# Side-chain replacements in a nanobody against a CPCC domain protein

The target is a cysteine-rich CPCC domain-containing protein from Bacillota.

Target sequence: MKEKFFYLPEAENNLPGEIQPDPQPPKPEGKYPCPCCSCITFPVPREEAVAFICPVCFWENDLFLSREDEPSDENHGLTLAQARENYKTLGVCRRELLPYVRAPRPGELPR

Starting nanobody, numbered sequentially along the chain: EVQLVESGGGVVQPGRSLRLSCAASGFRRLSPLMHWVRQAPGKGLEWIGNILYSGSTDYNPSLKSLVTISRDDSTNTLYLQMNSLRAEDTAIYYCAKGGQGPTGRPIIGPLSYWGKGTLVTVSS

Modelled complex:
């Protein structure tokens, strides 16, 4: 039985809350482009991808966004326009998330 | 200002039930995916479950028979109902806003919003 994977912020009690990454899962293939980085990482269309986090740029899909310049509650007020620019310059939608991203696999590269 | 505030913790006898609340403010609406997690003294973090905006829930299998998560989007409030409490359920309980990854597993990370927690002590 596999334990669920998650991260938590540091608590005042600095115990080792080791949240292990999920063991190598089956290789799910993306079929649709991420709205931030354009890599083919989404398993379903963006309109269906509830809270999906792109593994390449770490943008969290926000079903409630209607405009590129609208602050995203799912992304700490970051707009999609800002996130796209951050990806171009930093390789991630938001600088603090750099440790969690990965390079796109060959099949994930944008067309 | 975005805040999550847990409440409803306290000292409770074994076998009793308790309902925790998580009030969200500063969001325009409660996130499509919300989680409950807990940390027992000297232990790691344990995911309890999550709830989607549709009301669909998913639970840690070891806790599924003991807990129920619900949400009220009109008040931006998340709830955790716990039944048949045991001494090992003593923990700080947190609500969290986070997403999910390619495998459907929760990702609750350093930039996720967390409450400060509410302490539940199960003791005679």
């Amino acid at each position: 039985m596999k334990e669920k994977f998650f991260y938590l912020p540091e608590a005042e009690n600095n115990l080792p809350g080791e949240i292990q990454p999920d063991p190598q899962p089956p290789k799910p293939e993306g079929k649709y482009p991420c709205p931030c980085c354009s890599c083919i990482t989404f398993p379903v269309p963006r309109e269906e991808a509830v809270a999906f986090i792109c593994p390449v740029c770490f943008w969290e899909n926000d079903l409630f966004l209607s405009r590129e310049d609208e602050p995203s509650d799912e992304n700490h007020g970051l707009t999609l326009a800002q996130a796209r620019e951050n990806y171009k310059t930093l390789g991630v939608c938001r600088r603090e998330l750099l440790p969690y991203v990965r390079a796109p696999r060959p099949g994930e590269l944008p067309r | 200002e975005v805040q999550l505030v847990e409440s409803g913790g306290g000292v409770v006898q074994p076998g009793r039930s308790l309902r925790l609340s998580c009030a969200a403010s500063g969001f325009r609406r409660l996130s499509p995916l919300m989680h409950w997690v807990r940390q027992a003294p000297g232990k790691g973090l344990e995911w309890i479950g999550n709830i989607l905006y549709s009301g669909s829930t998913d639970y840690n299998p070891s806790l599924k028979s003991l807990v129920t998560i619900s949400r009220d989007d009109s008040t931006n409030t998340l709830y955790l109902q716990m039944n048949s409490l045991r001494a090992e359920d003593t923990a700080i309980y947190y609500c969290a806003k986070g997403g999910q990854g390619p495998t459907g597993r929760p990702i609750i990370g350093p930039l996720s919003y967390w409450g400060k927690g509410t302490l539940v002590t199960v003791s005679s």

All structures and binding changes here are computed predictions, not measurements.

## S31→R + K97→R + G109→W

The starting design is the first template, the best design so far. Its CDR1 residue S31 hydrogen-bonds to target E74, while in CDR3, K97 forms a salt bridge with E74 and G109 grazes target Y7. If built, would S31→R + K97→R + G109→W outbind the template?

Probably not; they are predicted to be even, so the template stays. Both arginines pair with target E74, R31 also with D73, and W109 rests against target E18 and Y100. More contacts need not mean a better design.

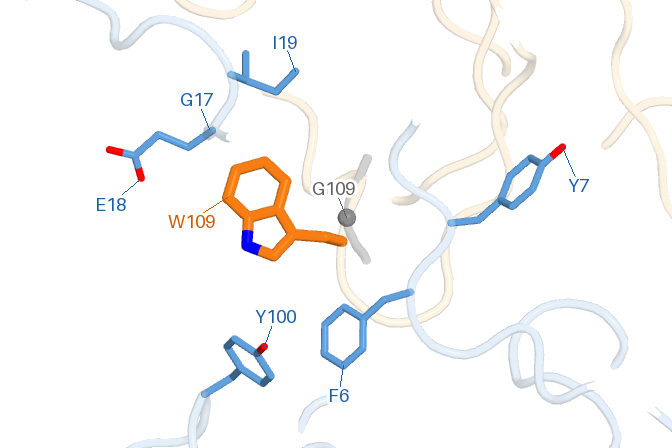
G109→W beside target Y7, E18 and Y100, with the old side chain gray, the new one orange and target residues blue. Only one of the repeated predictions is pictured each time, with dashes for its possible hydrogen bonds; a bond that most other predictions lack is treated as absent in the text.

## K97→R + Y113→N

In CDR3, K97 holds target E74 and the backbone of D73, while Y113 lies against target H76 and hydrogen-bonds to it. Is binding worse or better with K97→R + Y113→N?

Neither; predicted binding is about unchanged, and the template stays. R97 keeps the salt bridge and backbone bond, suggesting that either positive side chain suits this acidic patch. N113 only brushes target H76.

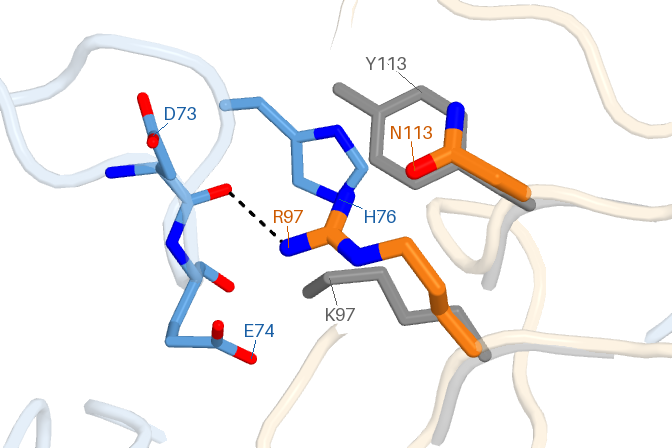
K97→R + Y113→N near target D73, E74 and H76.

## G99→P + T103→A + I107→E

CDR3 residue G99 skims target A51, I53 and E60, T103 grazes target P25, and I107 sits against target I53. Does G99→P + T103→A + I107→E hold the target more firmly than the template does?

No, less firmly in the prediction, and no reliable pose emerges. Glutamate may be unwelcome beside nonpolar target I53, or proline may strain the loop; their effects cannot be separated.

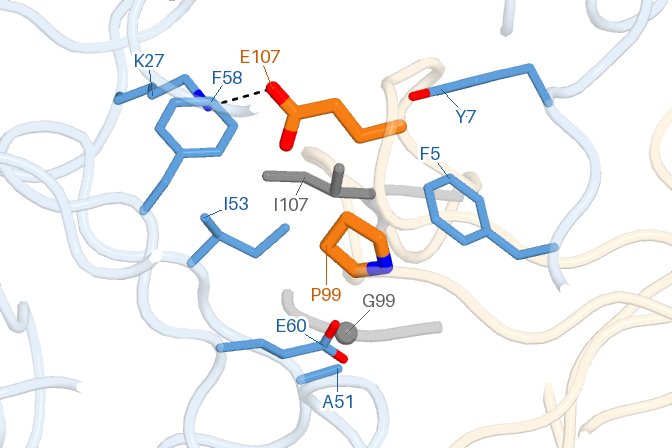
G99→P + I107→E near target A51, I53, F58 and E60.

## R105→K

In CDR3, R105 forms a salt bridge with target D22. Would an R105→K variant beat the template at binding?

Most likely yes, by the prediction, and it becomes the template. K105 finds no lasting partner. The nanobody shifts, bringing its F27 against target D73, while its R28 loses a salt bridge to that residue. These contacts do not readily explain the gain.

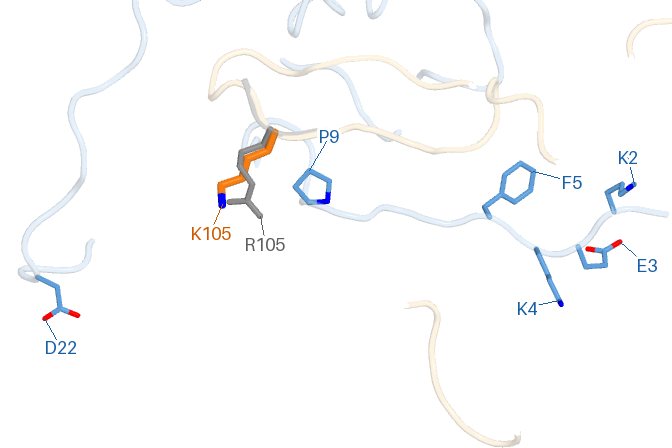
R105→K with target E3, F5, P9 and D22.

## K105→Y

The new CDR3 lysine has no stable contact with the target. Does K105→Y make binding worse or better?

Neither; the computed result is about the same, so lysine stays. Tyrosine also lacks a steady partner, although binder P32 now meets target E74. A positive charge at binder position 105 seems unnecessary.

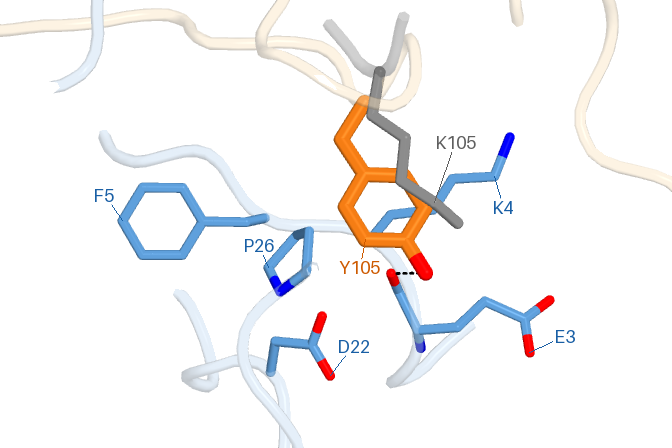
K105→Y near target E3, F5 and D22, with the old binder laid onto the new pose.

## R29→L + K97→R + G109→W

CDR1 residue R29 lies against target F64. In CDR3, K97 holds target D73 and E74, and G109 brushes target F5. Is the target bound more firmly after R29→L + K97→R + G109→W?

No, predicted binding is far weaker, with no trustworthy pose. The two CDR3 replacements were tolerated in the first step, which casts suspicion on R29→L. The template and accompanying replacement differed then, however, so the cause remains uncertain.

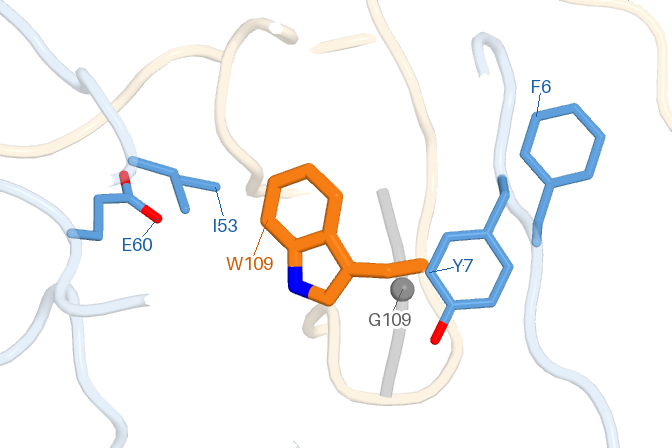
G109→W near target F6, Y7 and I53, with the variant laid onto the earlier design's pose.

## L33→M

In CDR1, L33 rests on target A51. Assuming L33→M were made, would it bind better than the template?

Probably not; the two are modelled as even, and leucine stays. Methionine covers the same alanine, plausibly because it offers similar nonpolar bulk. Elsewhere, binder P32 reaches target E74 as binder F27 leaves target D73.

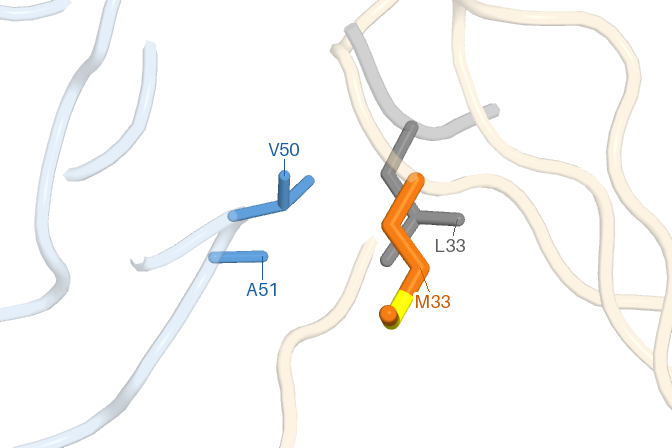
L33→M beside target V50 and A51.

## G99→F + I108→V

Within CDR3, G99 lightly contacts target A51, I53 and E60, and I108 leans on target F6. Is binding worse or better with G99→F + I108→V?

Worse, according to the prediction, and the pose is too uncertain to read. Both variants replacing G99 have fallen short, hinting that the loop needs glycine's small size or flexibility, though neither changed it alone.

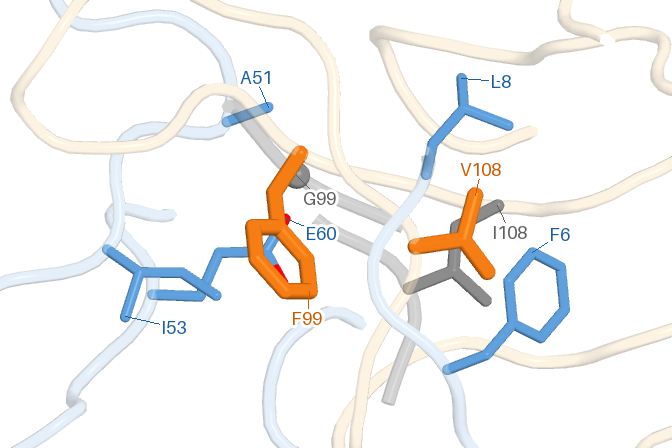
G99→F + I108→V with target F6, A51, I53 and E60.

## F27→E

The ring of CDR1 residue F27 lies against target D73. Might F27→E give a firmer hold than the template has?

No, a looser hold is expected, and no dependable pose is found. A likely reason is that glutamate removes the ring's contact surface and brings negative charge to an already acidic loop.

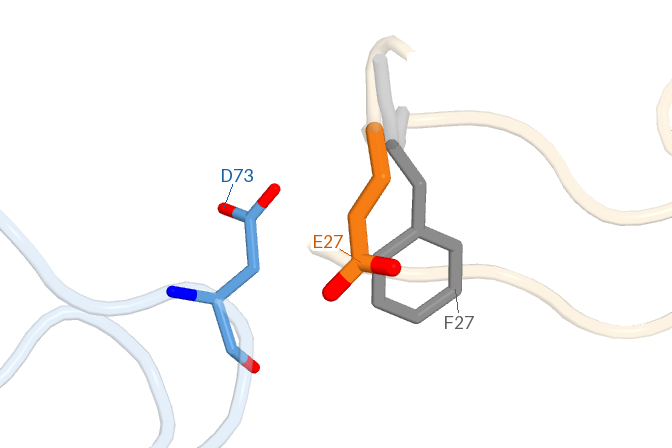
F27→E beside target D73, with the variant laid onto the earlier design's pose.

## K105→G + I107→Y + S112→D

In CDR3, K105 has no steady partner, I107 nestles against target I53 and F58, and S112 grazes target H76. Would K105→G + I107→Y + S112→D outbind the template?

Probably not; it is predicted to fall short. Y107 keeps both nonpolar partners and G105 remains unengaged, but D112 sits close to target E60. Repulsion between these acids may contribute. Binder F27 and K97 also lose contacts with target D73.

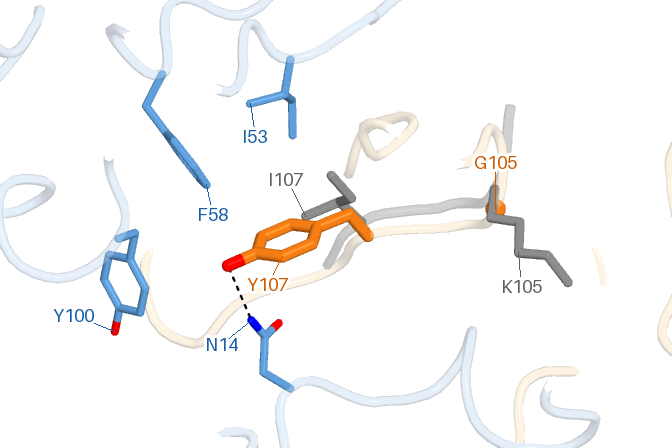
K105→G + I107→Y near target I53 and F58, with the old binder laid onto the new pose.

## L33→T

CDR1 residue L33 still covers target A51. Does binding worsen or improve with L33→T?

It worsens greatly in the prediction, leaving no credible pose. Since methionine was tolerated, the position appears to need a longer nonpolar side chain. Threonine is short, polar and branched next to the backbone, so it probably covers the alanine poorly.

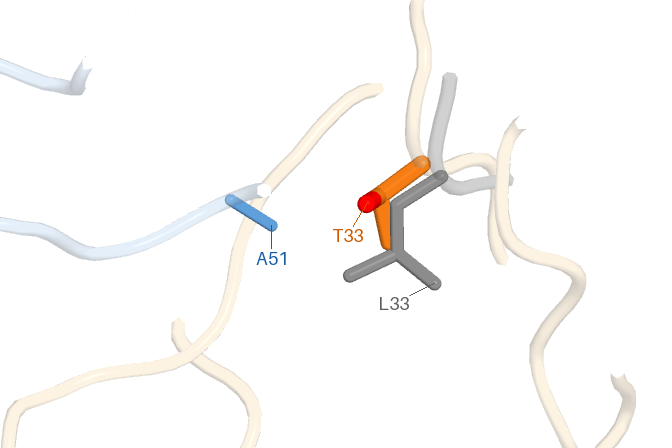
L33→T beside target A51.

## G101→P + I107→T + L111→F

Along CDR3, G101 skims target F52 and I53, and I107 contacts target I53 and F58. Binder L111 touches target L97 and hydrogen-bonds through its backbone to H76. Does G101→P + I107→T + L111→F tighten the hold?

No, the modelled hold is weaker. In a shifted pose, P101 merely grazes target F52, T107 target L15, and F111 target F6 and Y7. Losing the nonpolar contacts and backbone bond probably outweighs what binder R28 and L45 gain elsewhere.

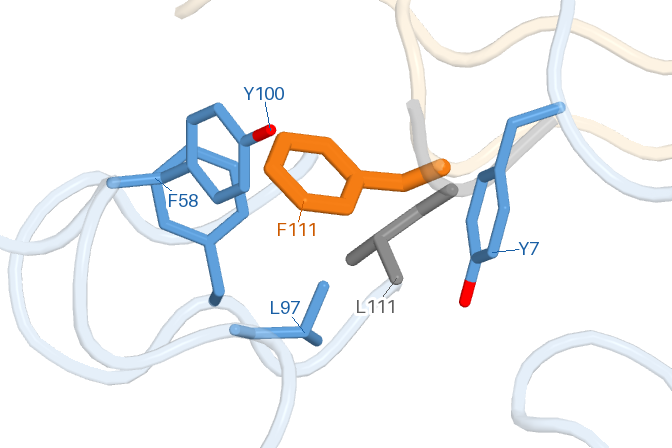
L111→F near target Y7, F58 and L97, with the old binder laid onto the new pose.

## G98→F + K105→Y + I107→Y

CDR3 residue G98 brushes target A51 and E60, K105 is unengaged, and I107 rests on target I53 and F58. If made, would G98→F + K105→Y + I107→Y beat the template?

Most likely yes; predicted binding improves, and all three replacements enter the template. Y105 spreads over target I19, Q20, P21 and P25, while Y107 adds target G17 and E18 to the existing partners. Binder R28 gains bonds to target P71 and D73. Aromatic rings often suit proline-rich surfaces, but K105→Y alone made no difference. F98 has no steady target contact and might instead reshape the loop, so credit belongs to the combination.

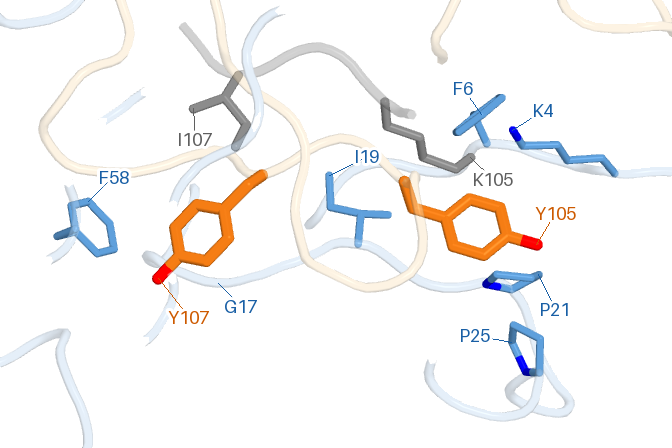
K105→Y + I107→Y with target G17, I19, P21, P25 and F58.

## D58→N

In CDR2, D58 only just reaches target F6. Is binding worse or better with D58→N?

Neither; it is computed to be about equal, so aspartate stays. N58 has no lasting contact, suggesting that charge matters little at this edge. Binder R28 loses its salt bridge to target D73 without evident cost.

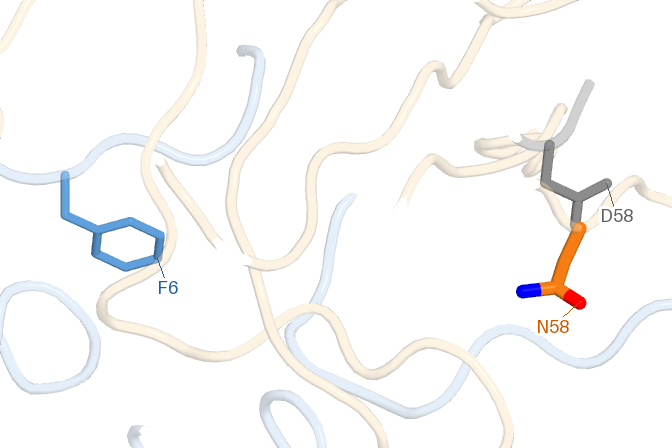
D58→N near target F6.

## Q100→Y + Y107→I

CDR3 residue Q100 hydrogen-bonds to the backbone of target V50 and pairs backbone to backbone with A51 and I53. Binder Y107 covers target G17, E18, I53 and F58. Does Q100→Y + Y107→I leave the target more firmly bound?

Yes, more firmly in the prediction, and this becomes the template. Binder Y100 gives up the V50 bond but keeps the backbone pairing and meets target P9. I107 retains target I53 and F58. The new contact between ring and proline may help, although the replacements were tested together.

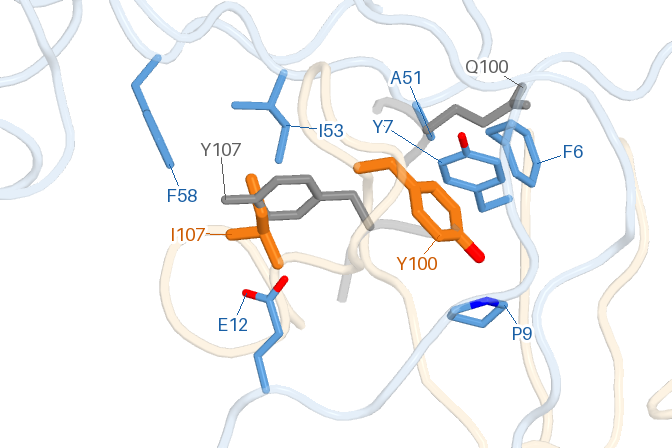
Q100→Y + Y107→I with target P9, A51, I53 and F58.

## Y100→Q + Y105→L + I107→M

In the template's CDR3, Y100 touches target P9, Y105 now lacks a steady partner, and I107 contacts target I53 and F58. Would Y100→Q + Y105→L + I107→M bind better if built?

Probably not; it is expected to fall short. Q100 preserves the backbone pairing, L105 reaches target I19, and M107 keeps isoleucine's partners. The lost contact with target P9 is one possible cause.

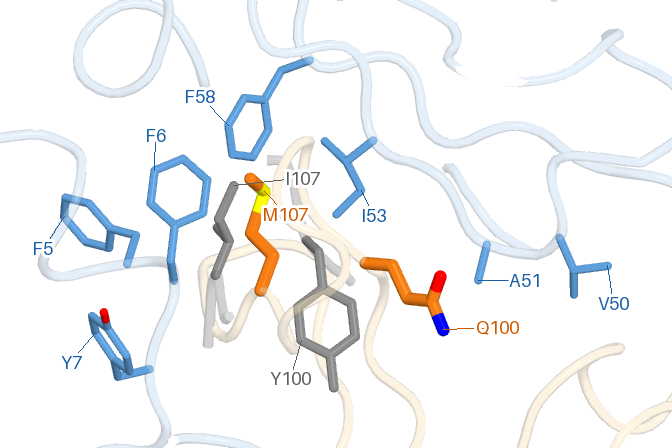
Y100→Q + I107→M near target V50, A51, I53 and F58.

## Y100→Q + Y105→F

Of these CDR3 tyrosines, Y100 engages target P9, A51 and I53, while Y105 has no stable contact. Does Y100→Q + Y105→F make binding worse or better?

Worse, as modelled. F105 meets target D22, and Q100 keeps the backbone bonds but again misses target P9. Binder I107 is untouched here, so a decline does not require methionine at that position.

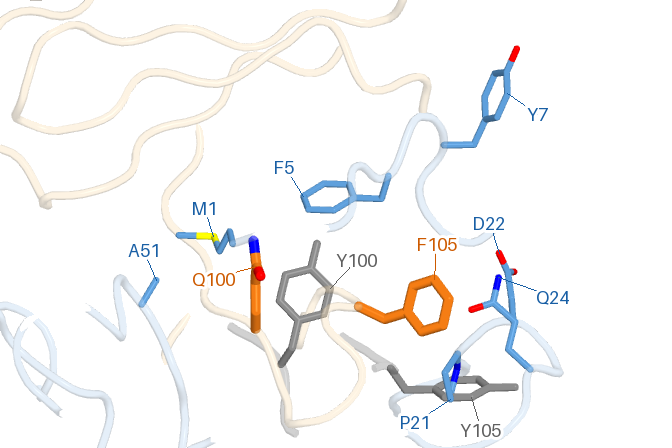
Y100→Q + Y105→F with target P21, D22 and A51.

## Y100→Q + I107→M

CDR3 residues Y100 and I107 rest, respectively, on target P9 and on target I53 and F58. Is the target held more firmly with Y100→Q + I107→M?

No, less firmly by the prediction, so the template stays. Q100 regains its bond to target V50, and M107 adds target G17 and E18, but these evidently do not compensate. Every return to glutamine has lost ground, pointing to a preference for tyrosine at binder position 100, though no step isolates it.

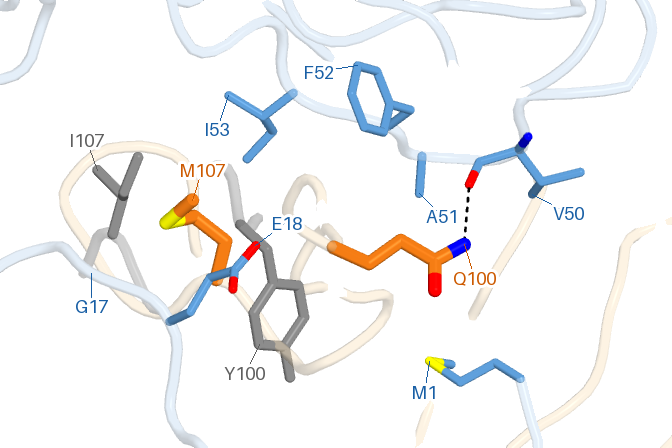
Y100→Q + I107→M near target G17, E18, V50 and I53.

## The resulting design and what the target wants

The best design comes from the Q100→Y + Y107→I step. It differs from the start by G98→F + Q100→Y + R105→Y and is predicted to bind far better, with a confidently modelled interface.

Final sequence: EVQLVESGGGVVQPGRSLRLSCAASGFRRLSPLMHWVRQAPGKGLEWIGNILYSGSTDYNPSLKSLVTISRDDSTNTLYLQMNSLRAEDTAIYYCAKFGYGPTGYPIIGPLSYWGKGTLVTVSS

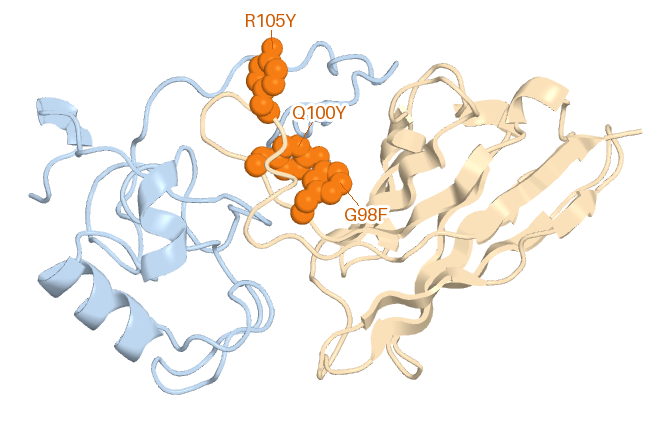
The whole final complex, with the target pale blue, the binder pale orange and side chains that differ from the start as orange spheres.

The predictions favor a CDR3 that pairs its backbone with target A51 and I53 at binder position 100, apparently best with a tyrosine that reaches target P9. Nearby, nonpolar binder residues I107, P110 and L111 gather around target F58. Binder F98 and Y105 belong to the favored combination, though neither has a steady final contact to explain its role.

At the acidic patch, the predictions favor keeping binder position 97 positive, where lysine pairs with target E60 and E74, and keeping binder F27 against target D73. CDR1 also covers target F64 with R29 and P32, and does best with leucine or methionine at position 33, over target A51.

The clearest things to avoid in the binder are glutamate at 27 and threonine at 33. Combined replacements warn more tentatively against an acid at 112, glutamate or threonine at 107, and replacing R29, G99 or L111. Extra contacts alone do not reliably improve predicted binding.